Researcher: The target is the Multi-ubiquitin domain-containing protein from Phenylobacterium.

Target sequence: MEIEIMSQPDDVPHHPKPKTYEYFVDNVRYTTDQPALTGAQIKAKVPDWPAGYGLLLDPPGEHGEERLIADDEVVRFDEGHGHLHFTRVPPASYGG

Starting minibinder: SLPDNMSDEEYMKMKDEMMKSPNYMYIKVQRYNELLAEKALAAGLPELAAQYAAAAEKAKQKQ

The predicted pose of the binder on its target:
Amino acid sequence: MEIEIMSQPDDVPHHPKPKTYEYFVDNVRYTTDQPALTGAQIKAKVPDWPAGYGLLLDPPGEHGEERLIADDEVVRFDEGHGHLHFTRVPPASYGG
Amino acid sequence: SLPDNMSDEEYMKMKDEMMKSPNYMYIKVQRYNELLAEKALAAGLPELAAQYAAAAEKAKQKQ
């Protein structure tokens, strides 16, 4: 008599995708296992984030425009082919 | 097919070259303030927007 072993269901929505997400800040590579982070969380991952600096999302090509990322703005890493690139920008008072 | 490494690699090479320029930080300060001015205008705060626009112009002049 064969004992039937049922497969466990694999349709649980919170079963994690087996991947990490890469992004870049000033050409330095970072990784996360979360598909999304806020601007504040991105800043917190960067060692010694300078006070008052902004987080800009670089354009996808040379002709696009930078987009300012708010601290509470959610940034998703799972929506495209390429990786997101960011730039740290000094505050308005930079240089005096 | 293989990932197109050339898009990230080409972008990073261009950014590395821009980051070597003595003007790089002022170019970024200019852009940051332009974006803040745009947000301030959208929020109906024209005096704040004028302050950001002046900061952007100052950064442009340092280039």

Modeller: All structures and effects on binding here are computed, not measured.

Researcher: In the binder, Asp4 has no steady target contact, while Arg31 forms a salt bridge with target Glu66. Is D4E+R31Q expected to keep, gain or lose binding?

Modeller: Likely to gain a great deal, so this becomes the reference, the design the next step builds on. Glu4 grazes target Pro60 and Gly61, and Gln31 grazes Leu56 and Glu66. Binder Lys28 also loses its salt bridge to Glu66, but binder Met25 and Leu35 now meet target Tyr53 and Leu68, respectively. That packing may outweigh the lost charge pairs, though neither substitution can be credited alone.

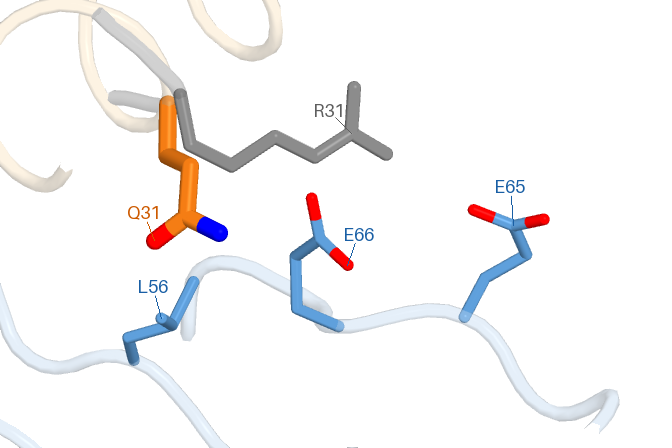
R31Q is shown with the old side chain gray, the new one orange, and target Leu56, Glu65 and Glu66 blue. Only one of the repeated predictions is pictured each time, with dashes for its possible hydrogen bonds; the text follows the consensus of the predictions, so the two can differ.

Researcher: Binder Lys39 rests against target Leu68. Does K39R bring stronger binding than the reference?

Modeller: Yes, stronger binding is predicted, and K39R is carried forward. Arginine keeps the packing, hydrogen-bonds to the Leu68 backbone and forms a salt bridge with target Glu73. Its longer reach and extra hydrogen-bond donors probably account for the gain.

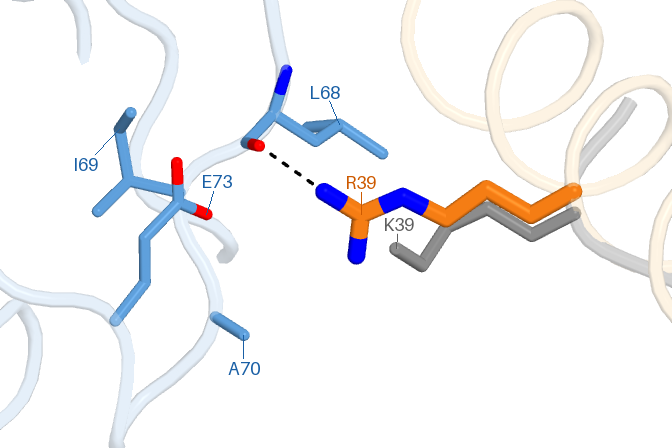
K39R is shown with target Leu68, Ile69, Ala70 and Glu73.

Researcher: Binder Pro3 has no steady partner, and Met25 lies against target Tyr53, Pro90 and Tyr94. Rate P3E+M25L as positive, negative or null for affinity.

Modeller: Strongly negative, by prediction. Glu3 finds no partner either, and Leu25 only brushes Pro90. Branched leucine may lack the reach of flexible methionine, although Glu3 could contribute.

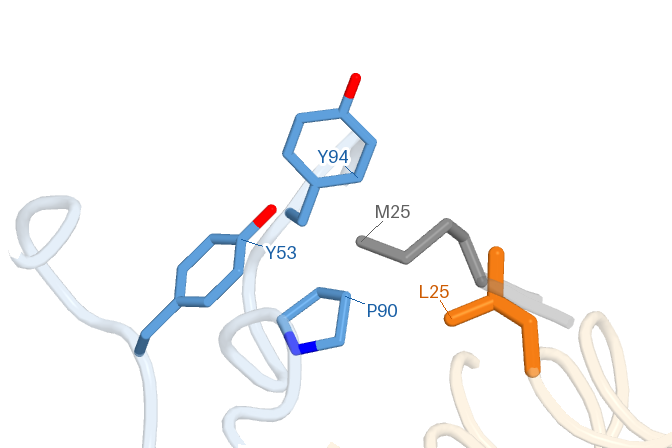
M25L is shown with target Tyr53, Pro90 and Tyr94.

Researcher: Binder Tyr26 touches target Tyr94, and binder Leu35 touches target Leu68. Explain what Y26I+L35A does to binding.

Modeller: It greatly impairs modelled binding. Ile26 has no lasting contact, Ala35 hardly reaches Leu68, and binder Met25 loses Tyr94 too. The smaller side chains seem to thin out two hydrophobic patches at once.

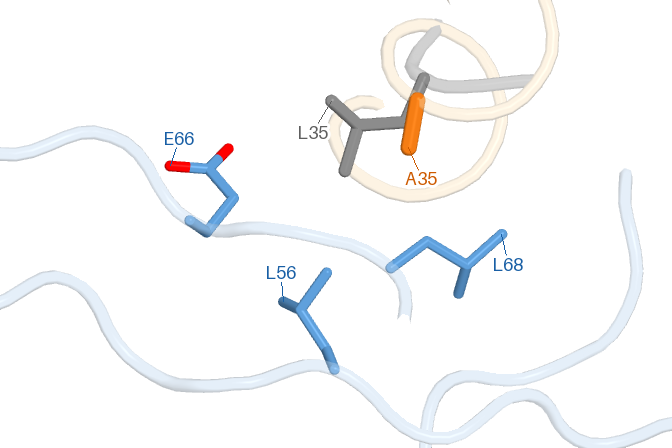
L35A is shown with target Leu56, Glu66 and Leu68.

Researcher: Binder Leu35 and Arg39 both contact target Leu68, and Arg39 pairs with target Glu73. Before I order L35Y+R39F, does it hurt binding?

Modeller: Yes, predicted binding suffers badly. Tyr35 still meets Leu68, but Phe39 holds nothing steadily, and binder Leu36 comes off Leu68. Phenylalanine cannot supply arginine's hydrogen bond or charge, a plausible cause that this pair does not isolate.

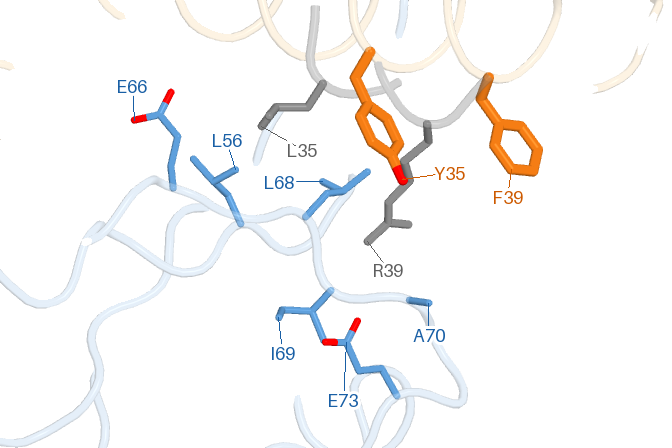
L35Y+R39F is shown with target residues including Glu66, Leu68 and Glu73.

Researcher: Neither Glu4 nor Ser21, both in binder loops, steadily touches the target in the reference. Should E4P+S21Q keep, gain or lose binding?

Modeller: It is expected to gain, and both substitutions join the reference. Pro4 settles against target Glu62, while Gln21 has no steady contact. Proline may also stiffen its loop, but the two contributions cannot be separated.

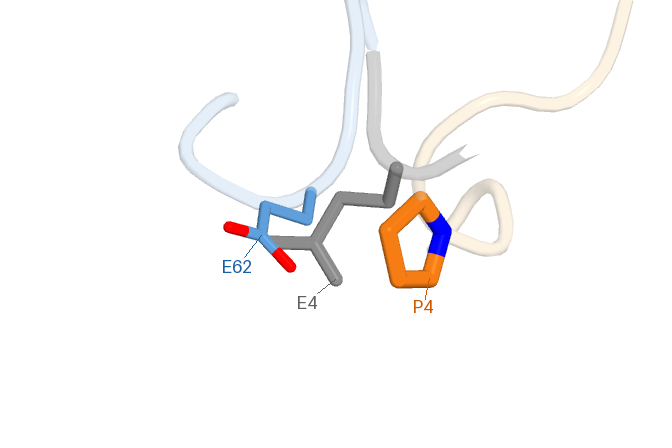
E4P is shown with target Glu62.

Researcher: Asp16, in the binder's first helix, hydrogen-bonds to target Asn27. Does D16N strengthen binding?

Modeller: No, computed binding about matches the reference, which stays. Asn16 bonds to the same residue, suggesting that this contact needs no negative charge.

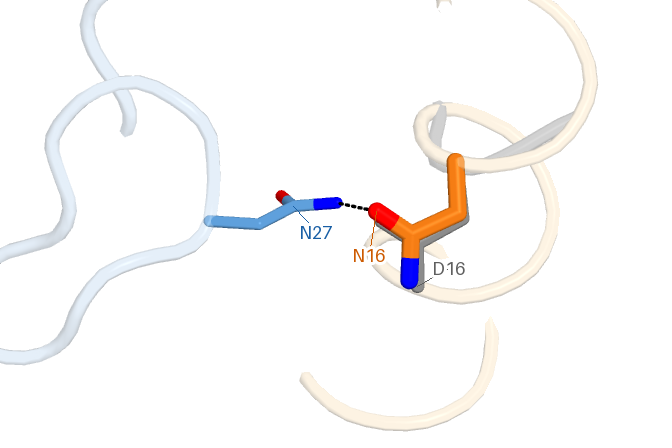
D16N is shown with target Asn27.

Researcher: Binder Leu2 skims the target loop from Pro60 to Glu62, and binder Met19 leans on target Asp26. Is L2W+M19Y positive, negative or null for affinity?

Modeller: Very negative, the prediction says. Trp2 goes to target Leu84, and Tyr19 covers Asp26 and Asn27. Binder Tyr11 loses its hydrogen bond to target Asp58, and binder Met12 leaves target His85. Either bulky ring may disturb how the first helix sits.

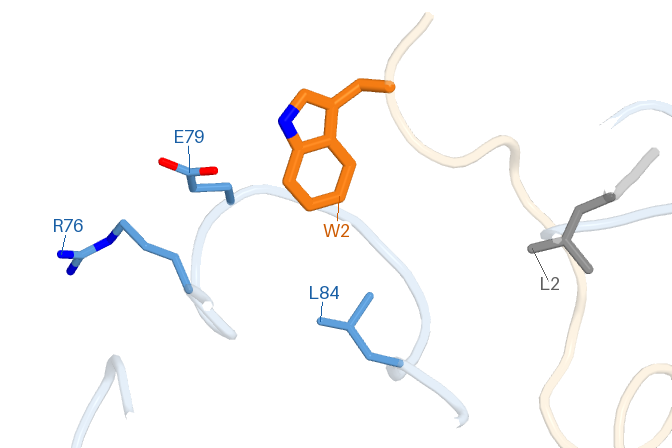
L2W is shown with target Arg76, Glu79 and Leu84, the old binder laid onto the new pose.

Researcher: What does L2Y alone do to binding, replacing that same lightly engaged leucine?

Modeller: It leaves predicted binding essentially unchanged and is not kept. Tyr2 rests on target Pro60, but a contact so near the binder's end apparently adds little.

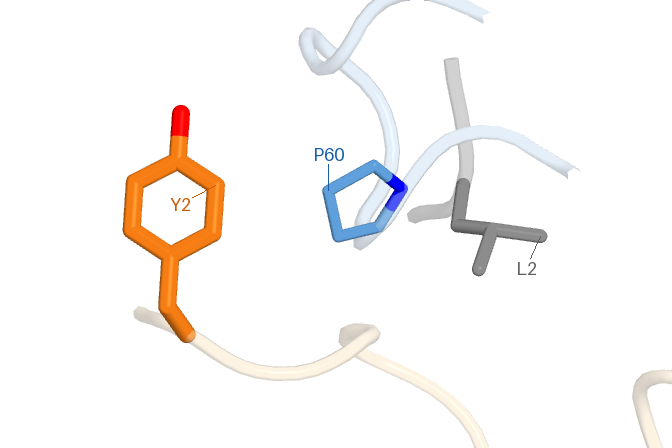
L2Y is shown with target Pro60, the old binder laid onto the new pose.

Researcher: In the reference, binder Gln31 hydrogen-bonds to target Glu66. Before Q31Y goes on the order sheet, does it hurt binding?

Modeller: Yes, a large loss is predicted. Tyr31 lies against Glu66 without the hydrogen bond, and binder Asp16 loses its bond to target Asn27. A bulky ring probably suits this acidic neighbour less well than a flexible amide.

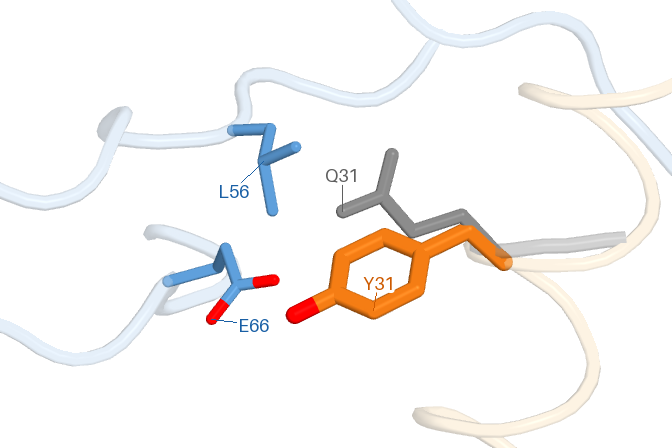
Q31Y is shown with target Leu56 and Glu66.

Researcher: Binder Leu2 brushes the target's Pro60 loop, where binder Pro4 meets Glu62. Would L2P+P4E keep, gain or lose binding?

Modeller: It is expected to keep it, and the reference stands. Pro2 finds target His85, while Glu4 has no steady partner. One contact may compensate for the other.

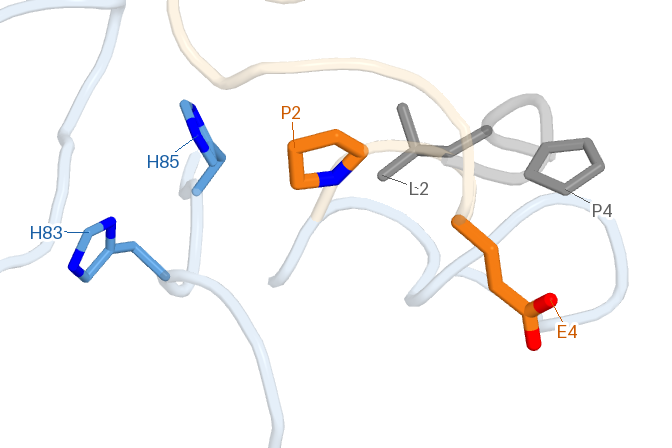
L2P+P4E is shown with target His83 and His85, the old binder laid onto the new pose.

Researcher: Binder Met25 touches target Tyr53, Pro90 and Tyr94, and binder Leu36 touches target Leu68. Does M25G+L36Y bind more strongly than the reference?

Modeller: No, modelled binding weakens, and the pose shifts. Gly25 only grazes target Val89 and Pro90, while Tyr36 hydrogen-bonds to target Glu65 and the Glu66 backbone. Binder Tyr26 loses Tyr94, and binder Lys28 loses target Thr87 and Val89. The new bonds apparently do not repay the lost packing.

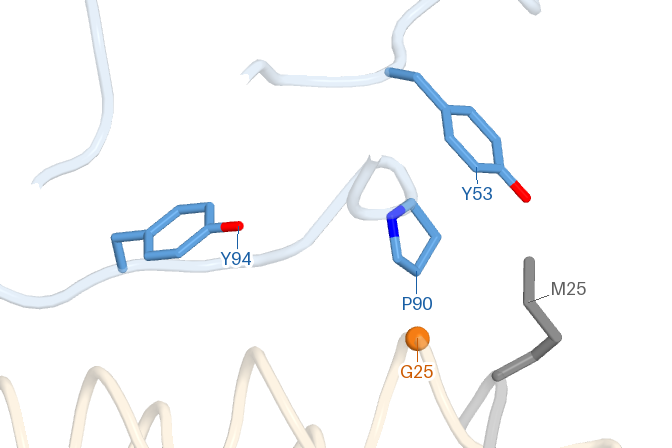
M25G is shown with target Tyr53, Pro90 and Tyr94.

Researcher: Binder Tyr24 lightly touches target Asp26 and Thr87, and binder Ala55 just reaches target Ala92. How do you rate Y24G+A55D for affinity?

Modeller: Strongly negative in the prediction. The binder has no reliable placement, so contacts cannot explain it. Glycine may destabilize the second helix, or aspartate may put a charge in nonpolar surroundings.

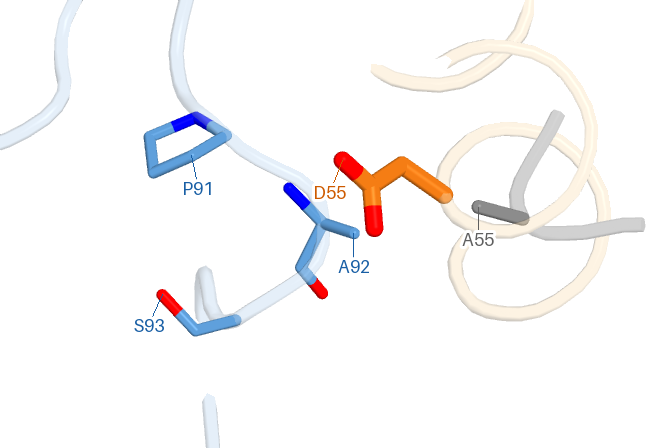
A55D is shown with target Pro91, Ala92 and Ser93, the variant laid onto the earlier design's pose.

Researcher: With binder Leu2 skimming the target's Pro60 loop and binder Met19 on target Asp26, explain what L2R+M19L does.

Modeller: It severely impairs predicted binding, and the pose is too uncertain to show why. Both pairs that alter Met19 fare badly, whereas position 2 tolerates tyrosine. That casts suspicion on losing Met19 without proving it.

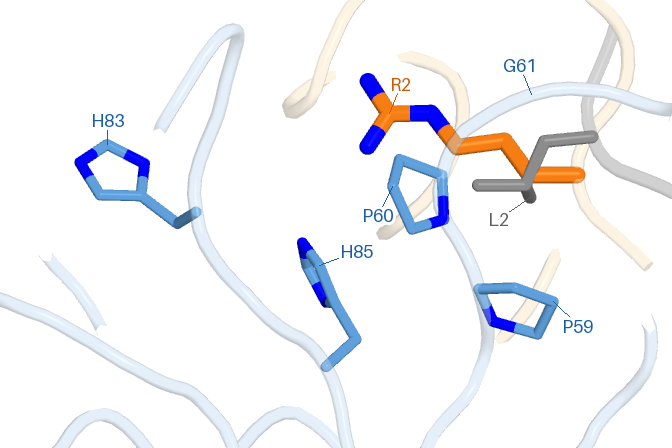
L2R is shown with target Pro59, Pro60, Gly61, His83 and His85.

Researcher: Binder Asp8 hydrogen-bonds to target His83 and His85, and binder Lys28 lies along target Thr87, Val89 and Pro90. If I order D8N+K28Q, will binding be hurt?

Modeller: Yes, it is expected to suffer greatly, and no dependable pose emerges. The histidines may prefer a carboxylate, or lysine's long, charged side chain may matter, but there are no trustworthy contacts to decide.

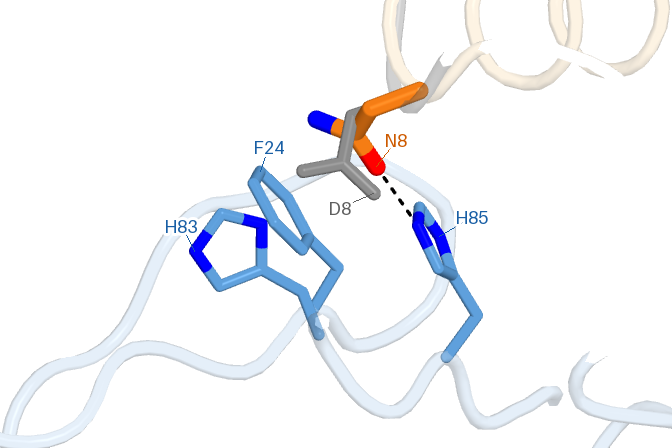
D8N is shown with target Phe24, His83 and His85.

Researcher: Binder Leu2 grazes the target's Pro60 loop, and binder Tyr26 rests on target Tyr94. Is L2P+Y26E likely to keep, gain or lose binding?

Modeller: It is predicted to lose binding. Pro2 again meets target His85, Glu26 scarcely reaches target Ser93, and binder Met25 and Val29 both lose Tyr94. Since L2P is tolerated alongside P4E, removing the Tyr26 ring is the likelier cause.

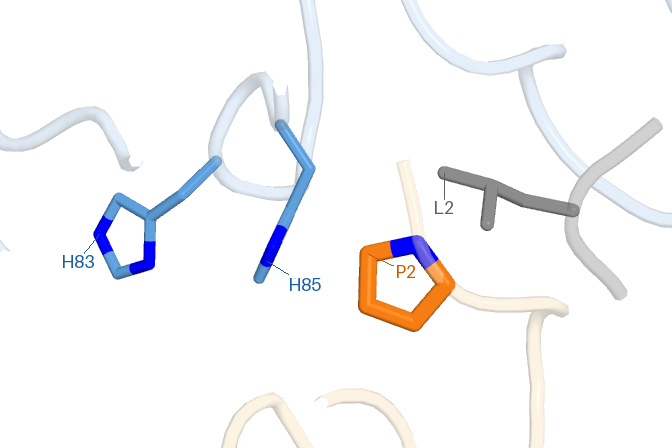
L2P is shown with target His83 and His85, the old binder laid onto the new pose.

Researcher: Binder Lys15 forms a salt bridge with target Asp58, hydrogen-bonds to Thr87 and the Phe86 backbone, and touches Asn27. Binder Asn33 brushes target Pro91 and Ala92. Does K15Y+N33L give stronger binding?

Modeller: No, computed binding weakens sharply, and the binder shifts. Tyr15 lies on target Asp26 and Asn27 with none of lysine's polar bonds, and binder Tyr11 loses its bond to Asp58. Leu33 does settle on Ala92, so the broken polar network is the more plausible cause.

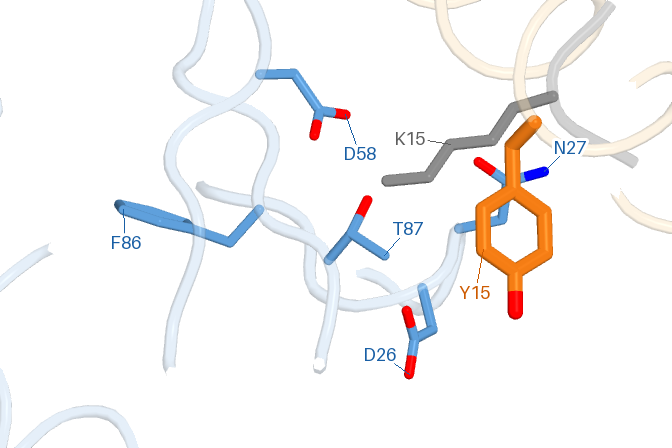
K15Y is shown with target Asp26, Asn27, Asp58, Phe86 and Thr87.

Researcher: Take that same lysine, bonded to target Asp58, Phe86 and Thr87. Rate K15R as positive, negative or null.

Modeller: Strongly negative for predicted affinity. Yet Arg15 keeps those partners, adding a salt bridge with target Asp26 and a hydrogen bond to Asn27, so its contacts do not explain the loss. Binder Tyr11 moves its packing from Asp58 to target Pro59 and Pro60, which might reflect crowding.

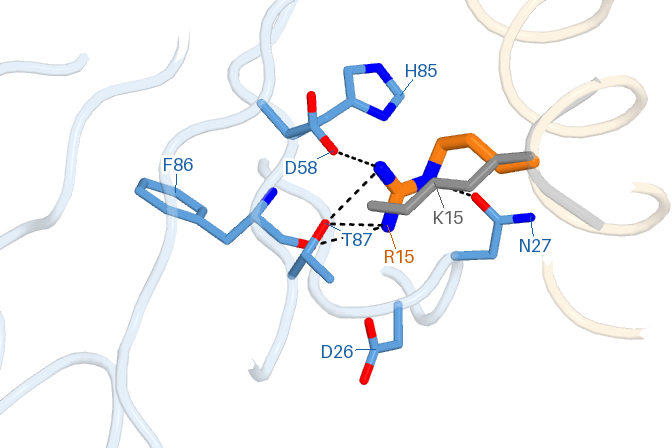
K15R is shown with target Asp26, Asn27, Asp58, His85, Phe86 and Thr87.

Researcher: Binder Met25 sits among target Tyr53, Pro90 and Tyr94. What does M25R do to binding?

Modeller: It impairs modelled binding. Arg25 hydrogen-bonds to Tyr53 and still reaches Pro90 and Tyr94, but binder Val29 trades Tyr94 for target Ala92. Together with the leucine and glycine variants, this suggests a site that prefers both length and nonpolar character.

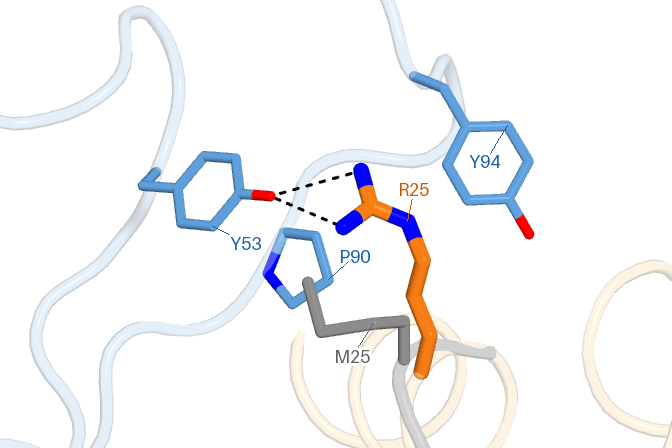
M25R is shown with target Tyr53, Pro90 and Tyr94.

Researcher: Which design is best overall?

Modeller: The reference reached with E4P+S21Q, which differs from the start by D4P+S21Q+R31Q+K39R. It is predicted to bind far better than the starting design, with a confidently modelled interface.

Its sequence: SLPPNMSDEEYMKMKDEMMKQPNYMYIKVQQYNELLAERALAAGLPELAAQYAAAAEKAKQKQ

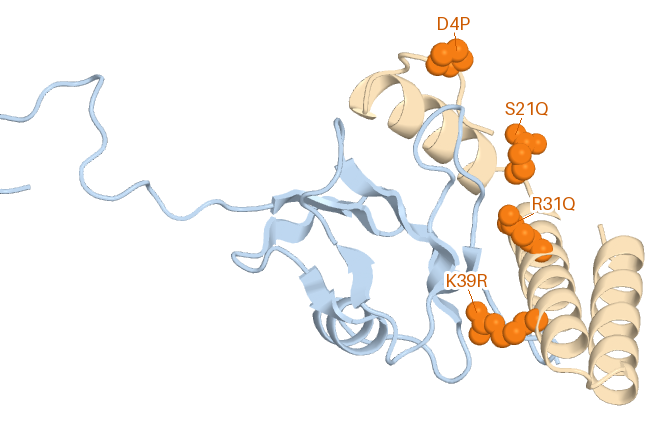
The whole final complex is shown with the target pale blue, the binder pale orange and the side chains that differ from the start as orange spheres.

Researcher: What does this target want from a binder?

Modeller: The predictions favor a closely fitted, largely polar first helix. Binder Asp8 bonds to target His83 and His85, binder Tyr11 and Lys15 hold target Asp58, and binder Met12 covers target Phe24, Asn27 and His85. Position 15 appears to need lysine, since even arginine fares badly, whereas position 16 accepts aspartate or asparagine.

On the second helix they favor hydrophobic and aromatic packing. Binder Met25, Tyr26 and Val29 gather around target Tyr94, and binder Tyr32, Leu35 and Leu36 around target Leu68. Alongside these, glutamine at binder position 31 bonds to target Glu66, and arginine at 39 bonds to the Leu68 backbone, though its salt bridge to target Glu73 is absent from the final model.

The binder's N-terminal loop looks more forgiving. The predictions argue against a positive charge at binder position 25 or tyrosine at 31 and, on the weaker evidence of paired substitutions, against trimming the hydrophobic side chains or replacing Asp8, Met19, Tyr24, Lys28 or Ala55. They favor preserving the fit of both helices over simply adding contacts.